User: A tyrosine stands out among the valines lining this site on bacterial biotin carboxylase. How does an 86-residue minibinder meet it?

Target: MKLNVTVNGIAYSVEVEVEEEKRQIAPIYFGGGSGATHSEPANASVSGVSANAVVAPLAGSVFKILVEEGEEIEAGQVLLILEAMKMETEITAPNAGTITSVRVAVGDSVQGGQALITID

Starting binder: SSYTGYVERDGNNVIVPMRVKSKYIRLIRMALFKVFRRFGFFLQAVMIRRDDDGKWANVYFLFIPKKLEDLKKIPKGTEIIVTVND

Expert: The binder's helix lies against that residue, the target's Tyr12, and nearby hydrophobic side chains. Two binder strands pair with the target's backbone, one along Asn4 to Asn8 and the other along Glu88 to Thr92. All structures and binding effects here come from prediction, not laboratory measurement.

User: The best design so far serves as the parent. What does F42V do to a binder phenylalanine that grazes the target's Pro94 and Asn95?

Expert: It is predicted to be harmless. Valine still brushes Pro94, so the ring seems dispensable. The parent stays.

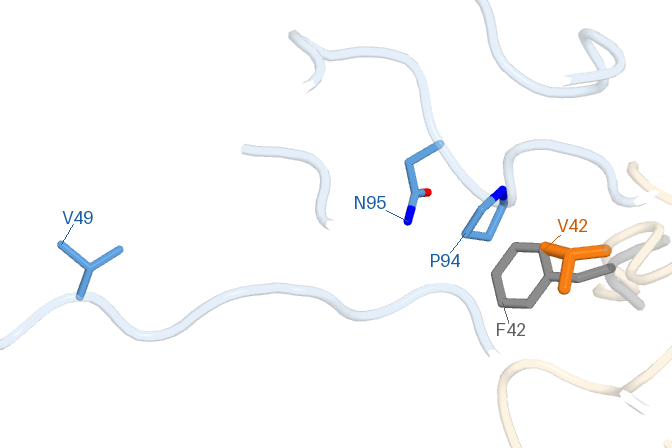
F42V near the target's Val49, Pro94 and Asn95, with the old side chain gray, the new one orange and target residues blue. Each close-up shows one of several predicted models, with close polar atoms joined by dashes; the text follows the consensus of the predictions, so the two can differ.

User: R50Y replaces an arginine that forms a salt bridge with the target's Glu88.

Expert: Predicted binding is about the same, and the parent stays. Tyrosine hardly reaches Glu88, suggesting that this charge pair contributes little.

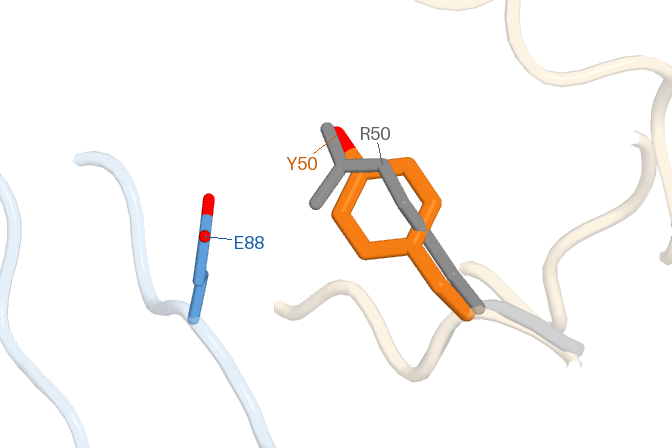
R50Y beside the target's Glu88.

User: F42N/N85D changes Phe42 again, along with an asparagine skimming the target's Met1, Lys2 and Asn4.

Expert: The pair is neutral in the prediction and is not kept. Asn42 rests on the target's Pro94 and Asp85 grazes Met1, while the binder's Glu79 loses one hydrogen bond to Asn8. Both positions look peripheral.

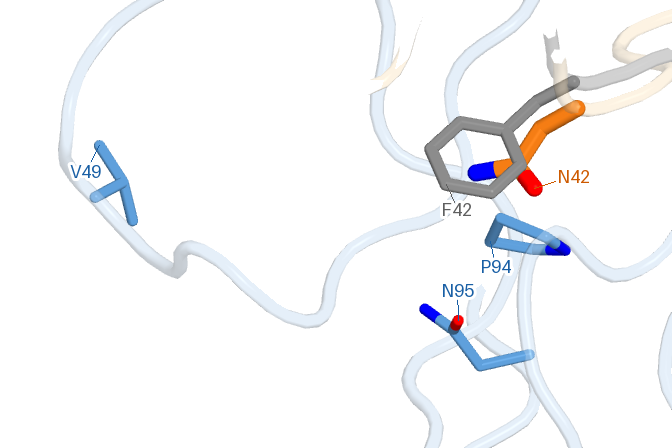
F42N near the target's Val49, Pro94 and Asn95.

User: What about R29N/I48V? Arg29 forms a salt bridge with the target's Glu90, and Ile48 leans on Glu90 while pairing with the backbone of Glu88.

Expert: This mutant is a poorer predicted binder and is dropped. It has no reliable pose, so its contacts are unknown. Shortening both side chains may remove support around Glu90, but neither replacement can be blamed alone.

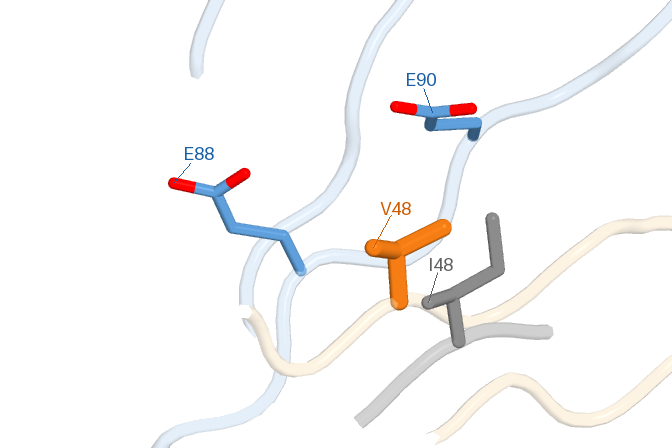
I48V with the target's Glu88 and Glu90.

User: F42Y adds a hydroxyl to the ring that skirts the target's Pro94 and Asn95.

Expert: Harmless, by the prediction, and the parent is unchanged. Tyrosine settles against Pro94, but the closer contact brings no evident benefit.

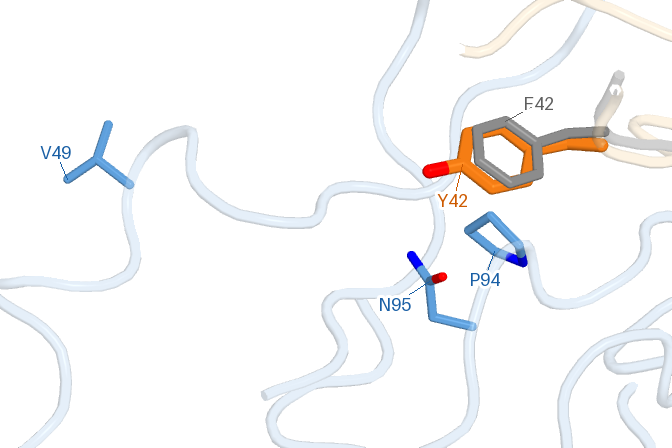
F42Y near the target's Val49, Pro94 and Asn95.

User: In V82I/N85D, the valine sits against the target's Val5, and Asn85 lightly touches the start of the target chain.

Expert: The mutant is predicted to bind much like the parent, which stays. Isoleucine keeps the Val5 contact, apparently with room for its extra carbon, and Asp85 again grazes Met1.

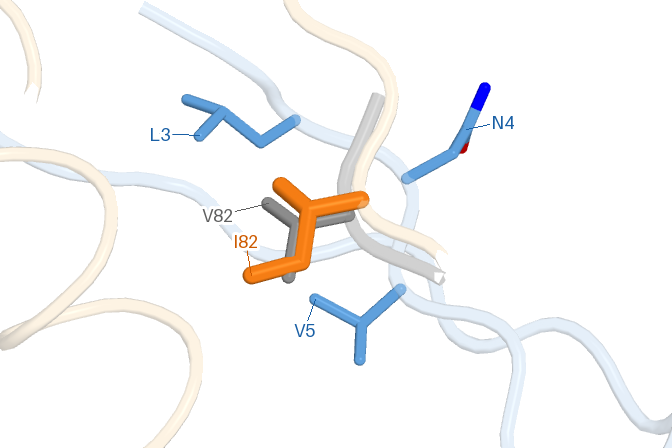
V82I beside the target's Leu3, Asn4 and Val5.

User: Q44V/I81M alters two strand residues, hydrogen-bonded to the target's Thr92 and Thr6 respectively.

Expert: These are predicted to be harmless and are not retained. Both keep their backbone pairing, which needs no particular side chain. Val44 loses a second bond to Thr92, perhaps offset by Met81 touching Thr6 and the binder's Arg37 bonding to the backbone of Pro94.

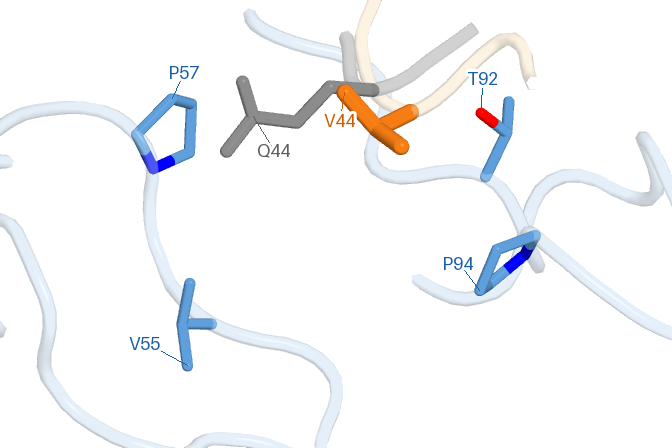
Q44V among the target's Val55, Pro57, Thr92 and Pro94.

User: F39M/F42N removes two rings, one against the target's Val7 and Tyr12, the other just reaching Pro94 and Asn95.

Expert: Predicted binding holds level, so the parent remains. Met39 keeps Val7 but loses Tyr12, Asn42 meets Pro94, and the binder's Glu79 gives up one bond to Asn8. Neither ring appears essential.

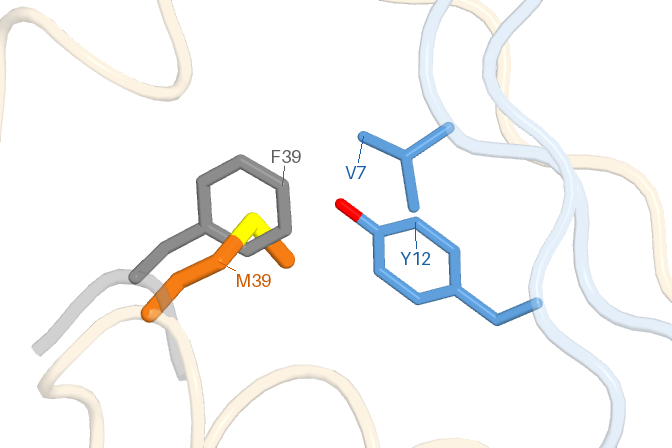
F39M with the target's Val7 and Tyr12.

User: And Q44H/V59A? Gln44 bonds to the target's Thr92, while Val59 has no lasting target contact.

Expert: This is a better predicted binder and becomes the parent. His44 keeps the Thr92 bonds, lies against the target's Val55 and Pro57, and hydrogen-bonds to the Val55 backbone. The binder's Arg26 also gains a salt bridge with Glu19. A ring that can both pack and donate a hydrogen bond plausibly explains the gain, though Ala59, still out of contact, may contribute.

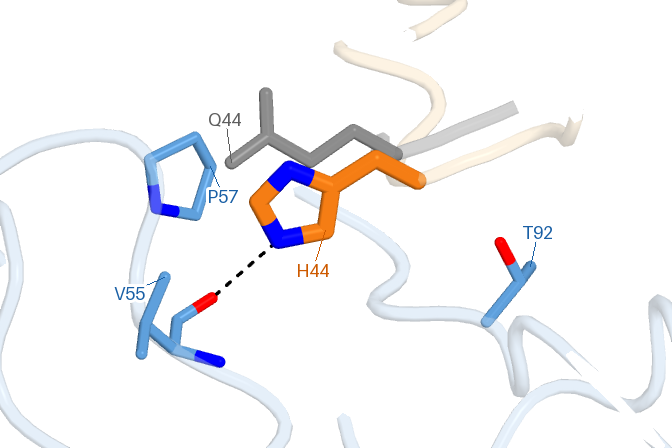
Q44H with the target's Val55, Pro57 and Thr92.

User: L43I/I80T changes a leucine that touches and hydrogen-bonds to the target's Thr92, and an isoleucine resting on Val7.

Expert: The prediction shows no real change, and the parent stays. Ile43 keeps the bond but not the packing, Thr80 only brushes Thr6 and Val7, and the binder's Arg29 loses a bond to the Gly76 backbone. The strand pairing may be enough to absorb these losses.

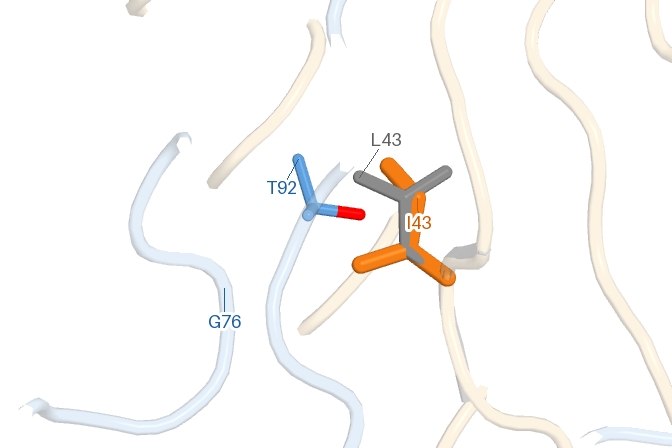
L43I near the target's Gly76 and Thr92.

User: In this parent Phe42 lies on the target's Pro94, and Tyr60 grazes Met87. How does F42V/Y60N fare?

Expert: It is predicted to be helpful, and both replacements carry forward. Val42 keeps Pro94, while Asn60 has no stable target contact, so the contacts do not explain the gain. F42V alone was neutral, which hints at Y60N, but that was in a different parent.

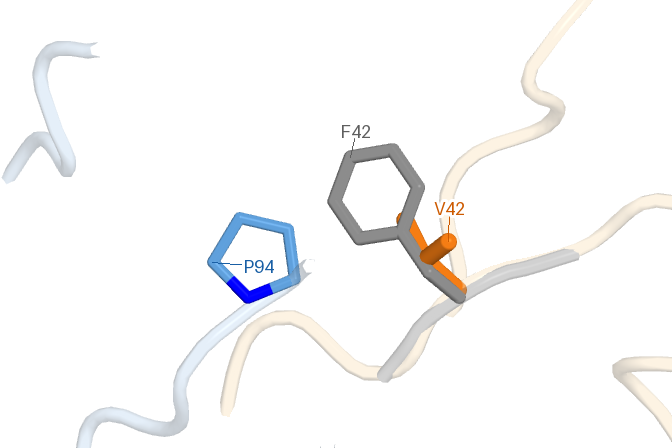
F42V beside the target's Pro94.

User: K34E/F39A reverses the charge of a lysine bonded to the target's Glu15 backbone, and trims the ring on Val7 and Tyr12.

Expert: Predicted binding barely moves, and the parent is retained. Glu34 and the binder's Ala31 now touch Val14, Ala39 loses steady contact, and the binder's Arg38 leaves Tyr12. Covering that tyrosine seems to matter little.

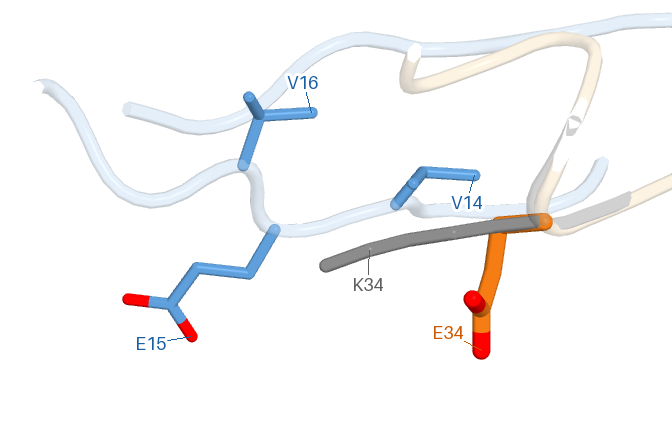
K34E near the target's Val14, Glu15 and Val16.

User: A45Y enlarges an alanine that lightly touches the target's Pro57 and the stretch from Thr89 to Thr92.

Expert: The replacement is predicted to be harmful and is discarded. Tyrosine packs against Pro57, Thr89 and Ile91, but the binder's His44 loses its hold on Val55 and Pro57. The new ring probably crowds out its neighbor.

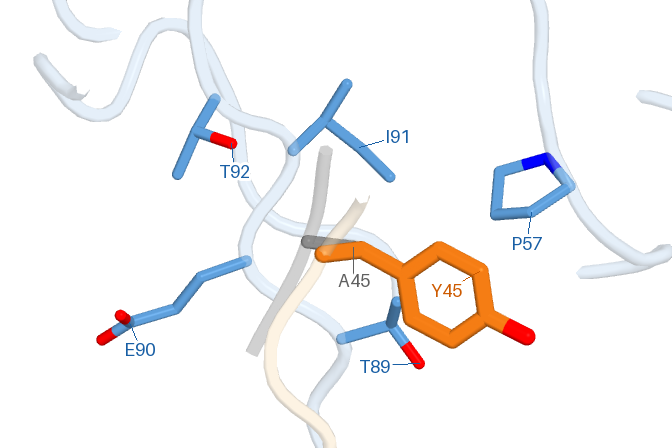
A45Y among the target's Pro57, Thr89, Glu90, Ile91 and Thr92.

User: R9Q changes an arginine with no persistent target contact.

Expert: It is harmless in the prediction and is not kept. Glutamine makes no steady contact either, as fits a position outside the interface.

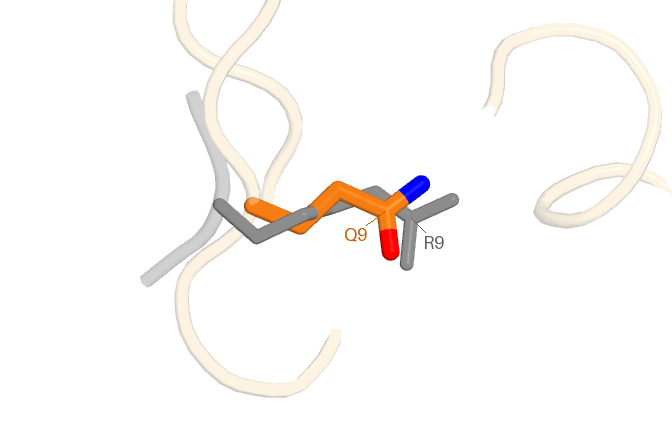
R9Q, with no target residue close enough to draw.

User: I80K puts a charge where isoleucine meets the target's Val7.

Expert: A poorer predicted binder results, so the parent stands. The pose shifts and the strand slips register: the binder's Thr83 now pairs with Thr6 and Asn85 with Asn4, while Thr78 and Glu79 let go of Asn8, which Lys80 touches instead. Threonine was tolerated here, so the likely trouble is a long, charged side chain facing a hydrophobic surface.

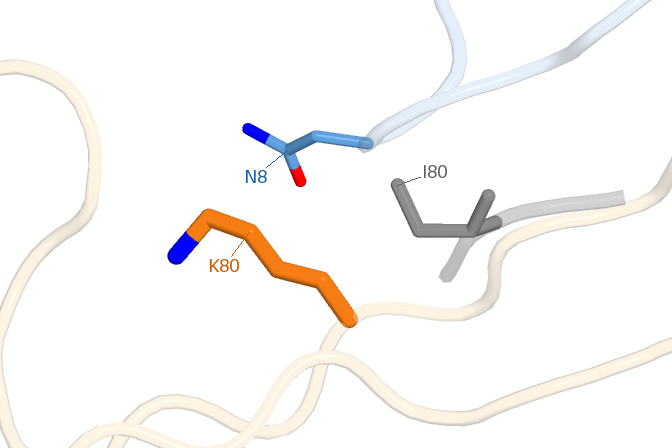
I80K near the target's Asn8, with the old binder laid onto the new pose.

User: What of L43F/H44Y? Both residues bond to the target's Thr92, Leu43 also leans on it, and His44 holds Val55 and Pro57.

Expert: The mutant is a far poorer predicted binder and is dropped. Those contacts all survive, and Tyr44 even adds the target's Val49, so they do not explain the loss. Two larger neighbors may strain the fit, but their effects cannot be separated.

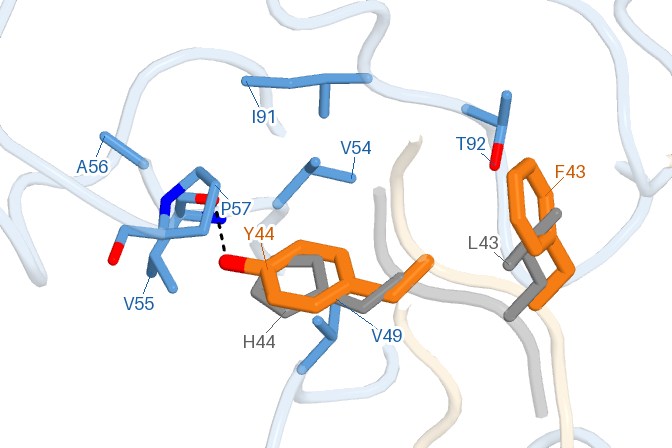
H44Y and L43F near the target's Val49, Val55, Pro57, Ile91 and Thr92.

User: F33M replaces a helix phenylalanine lying on the target's Ala75 and Gly76.

Expert: This one is predicted to be helpful and gives the new parent. Methionine touches the same two residues. Its flexible chain may follow that loop more comfortably than a rigid ring.

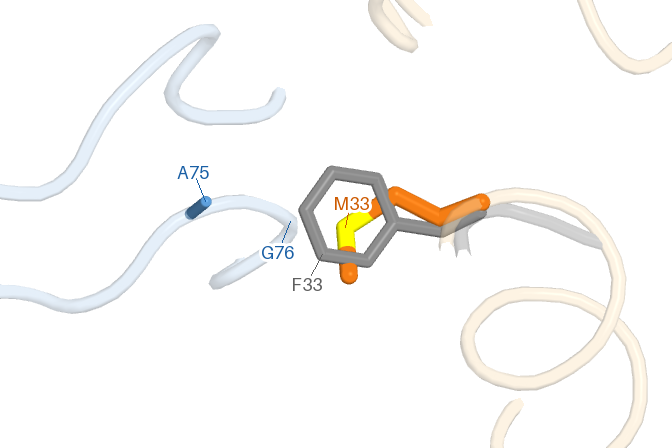
F33M against the target's Ala75 and Gly76.

User: L27F/A31M enlarges a leucine on the target's Met1 and Val16, and an alanine on Leu3.

Expert: Together they are predicted to be harmful, and the parent stays. Phe27 trades Met1 for Val18, and Met31 spreads over Leu3, Asn4, Val5 and Val14, but the binder's Met30 loses Val16. The added bulk may disturb how the helix sits.

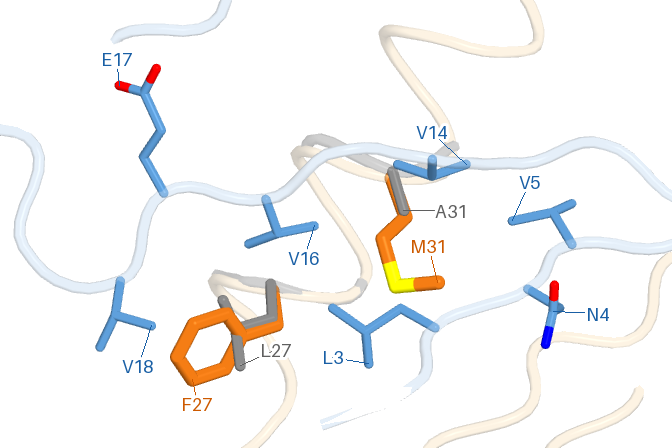
A31M and L27F near the target's Leu3, Val5, Val14, Val16 and Val18.

User: H44S/I81L changes the histidine on the target's Val55, Pro57 and Thr92, and the isoleucine paired with Thr6.

Expert: This is a much poorer predicted binder and is not kept. Ser44 retains the Thr92 bonds but loses Val55 and Pro57. Leu81 stays paired with Thr6 and packs on it, while the binder's Glu79 loses one bond to Asn8. Since methionine was tolerated at 81 in an earlier pair, the missing histidine is the likelier cause.

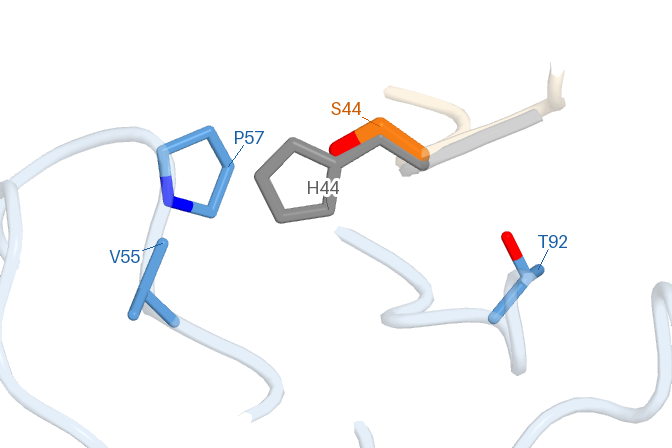
H44S with the target's Val55, Pro57 and Thr92.

User: Which design is best overall?

Expert: The one carrying F33M/F42V/Q44H/V59A/Y60N, a far better predicted binder than the start, with a confidently modelled interface.

Final binder: SSYTGYVERDGNNVIVPMRVKSKYIRLIRMALMKVFRRFGFVLHAVMIRRDDDGKWANANFLFIPKKLEDLKKIPKGTEIIVTVND

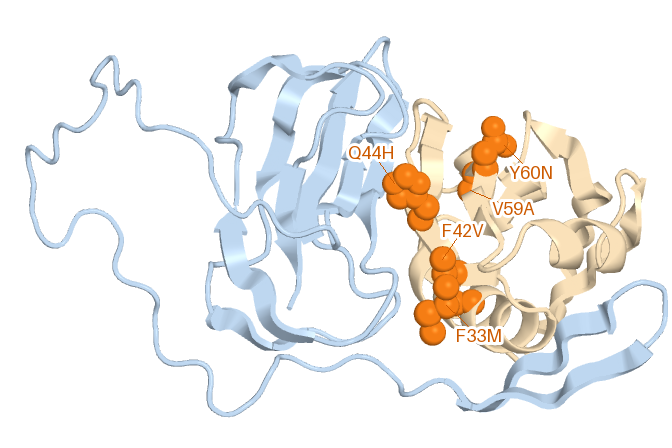
The final complex, with the target pale blue, the binder pale orange and side chains differing from the start as orange spheres.

User: What does this target want from a binder?

Expert: The predictions favor two paired strands, with binder positions 44, 46 and 48 along the target's Thr92, Glu90 and Glu88, and positions 79, 81 and 83 along Asn8, Thr6 and Asn4. They favor histidine at 44 to reach the target's Val55 and Pro57, a small neighbor at 45, flexible methionine at 33 and an uncharged residue at 80. Arg29 and Ile48 are best kept around the target's Glu90, while binder positions 39, 42 and 50 are forgiving.

The predictions argue against shortening 29 and 48 together, lysine at 80, and added bulk at 45 or at the pairs 27 and 31 or 43 and 44, even when that bulk brings new contacts.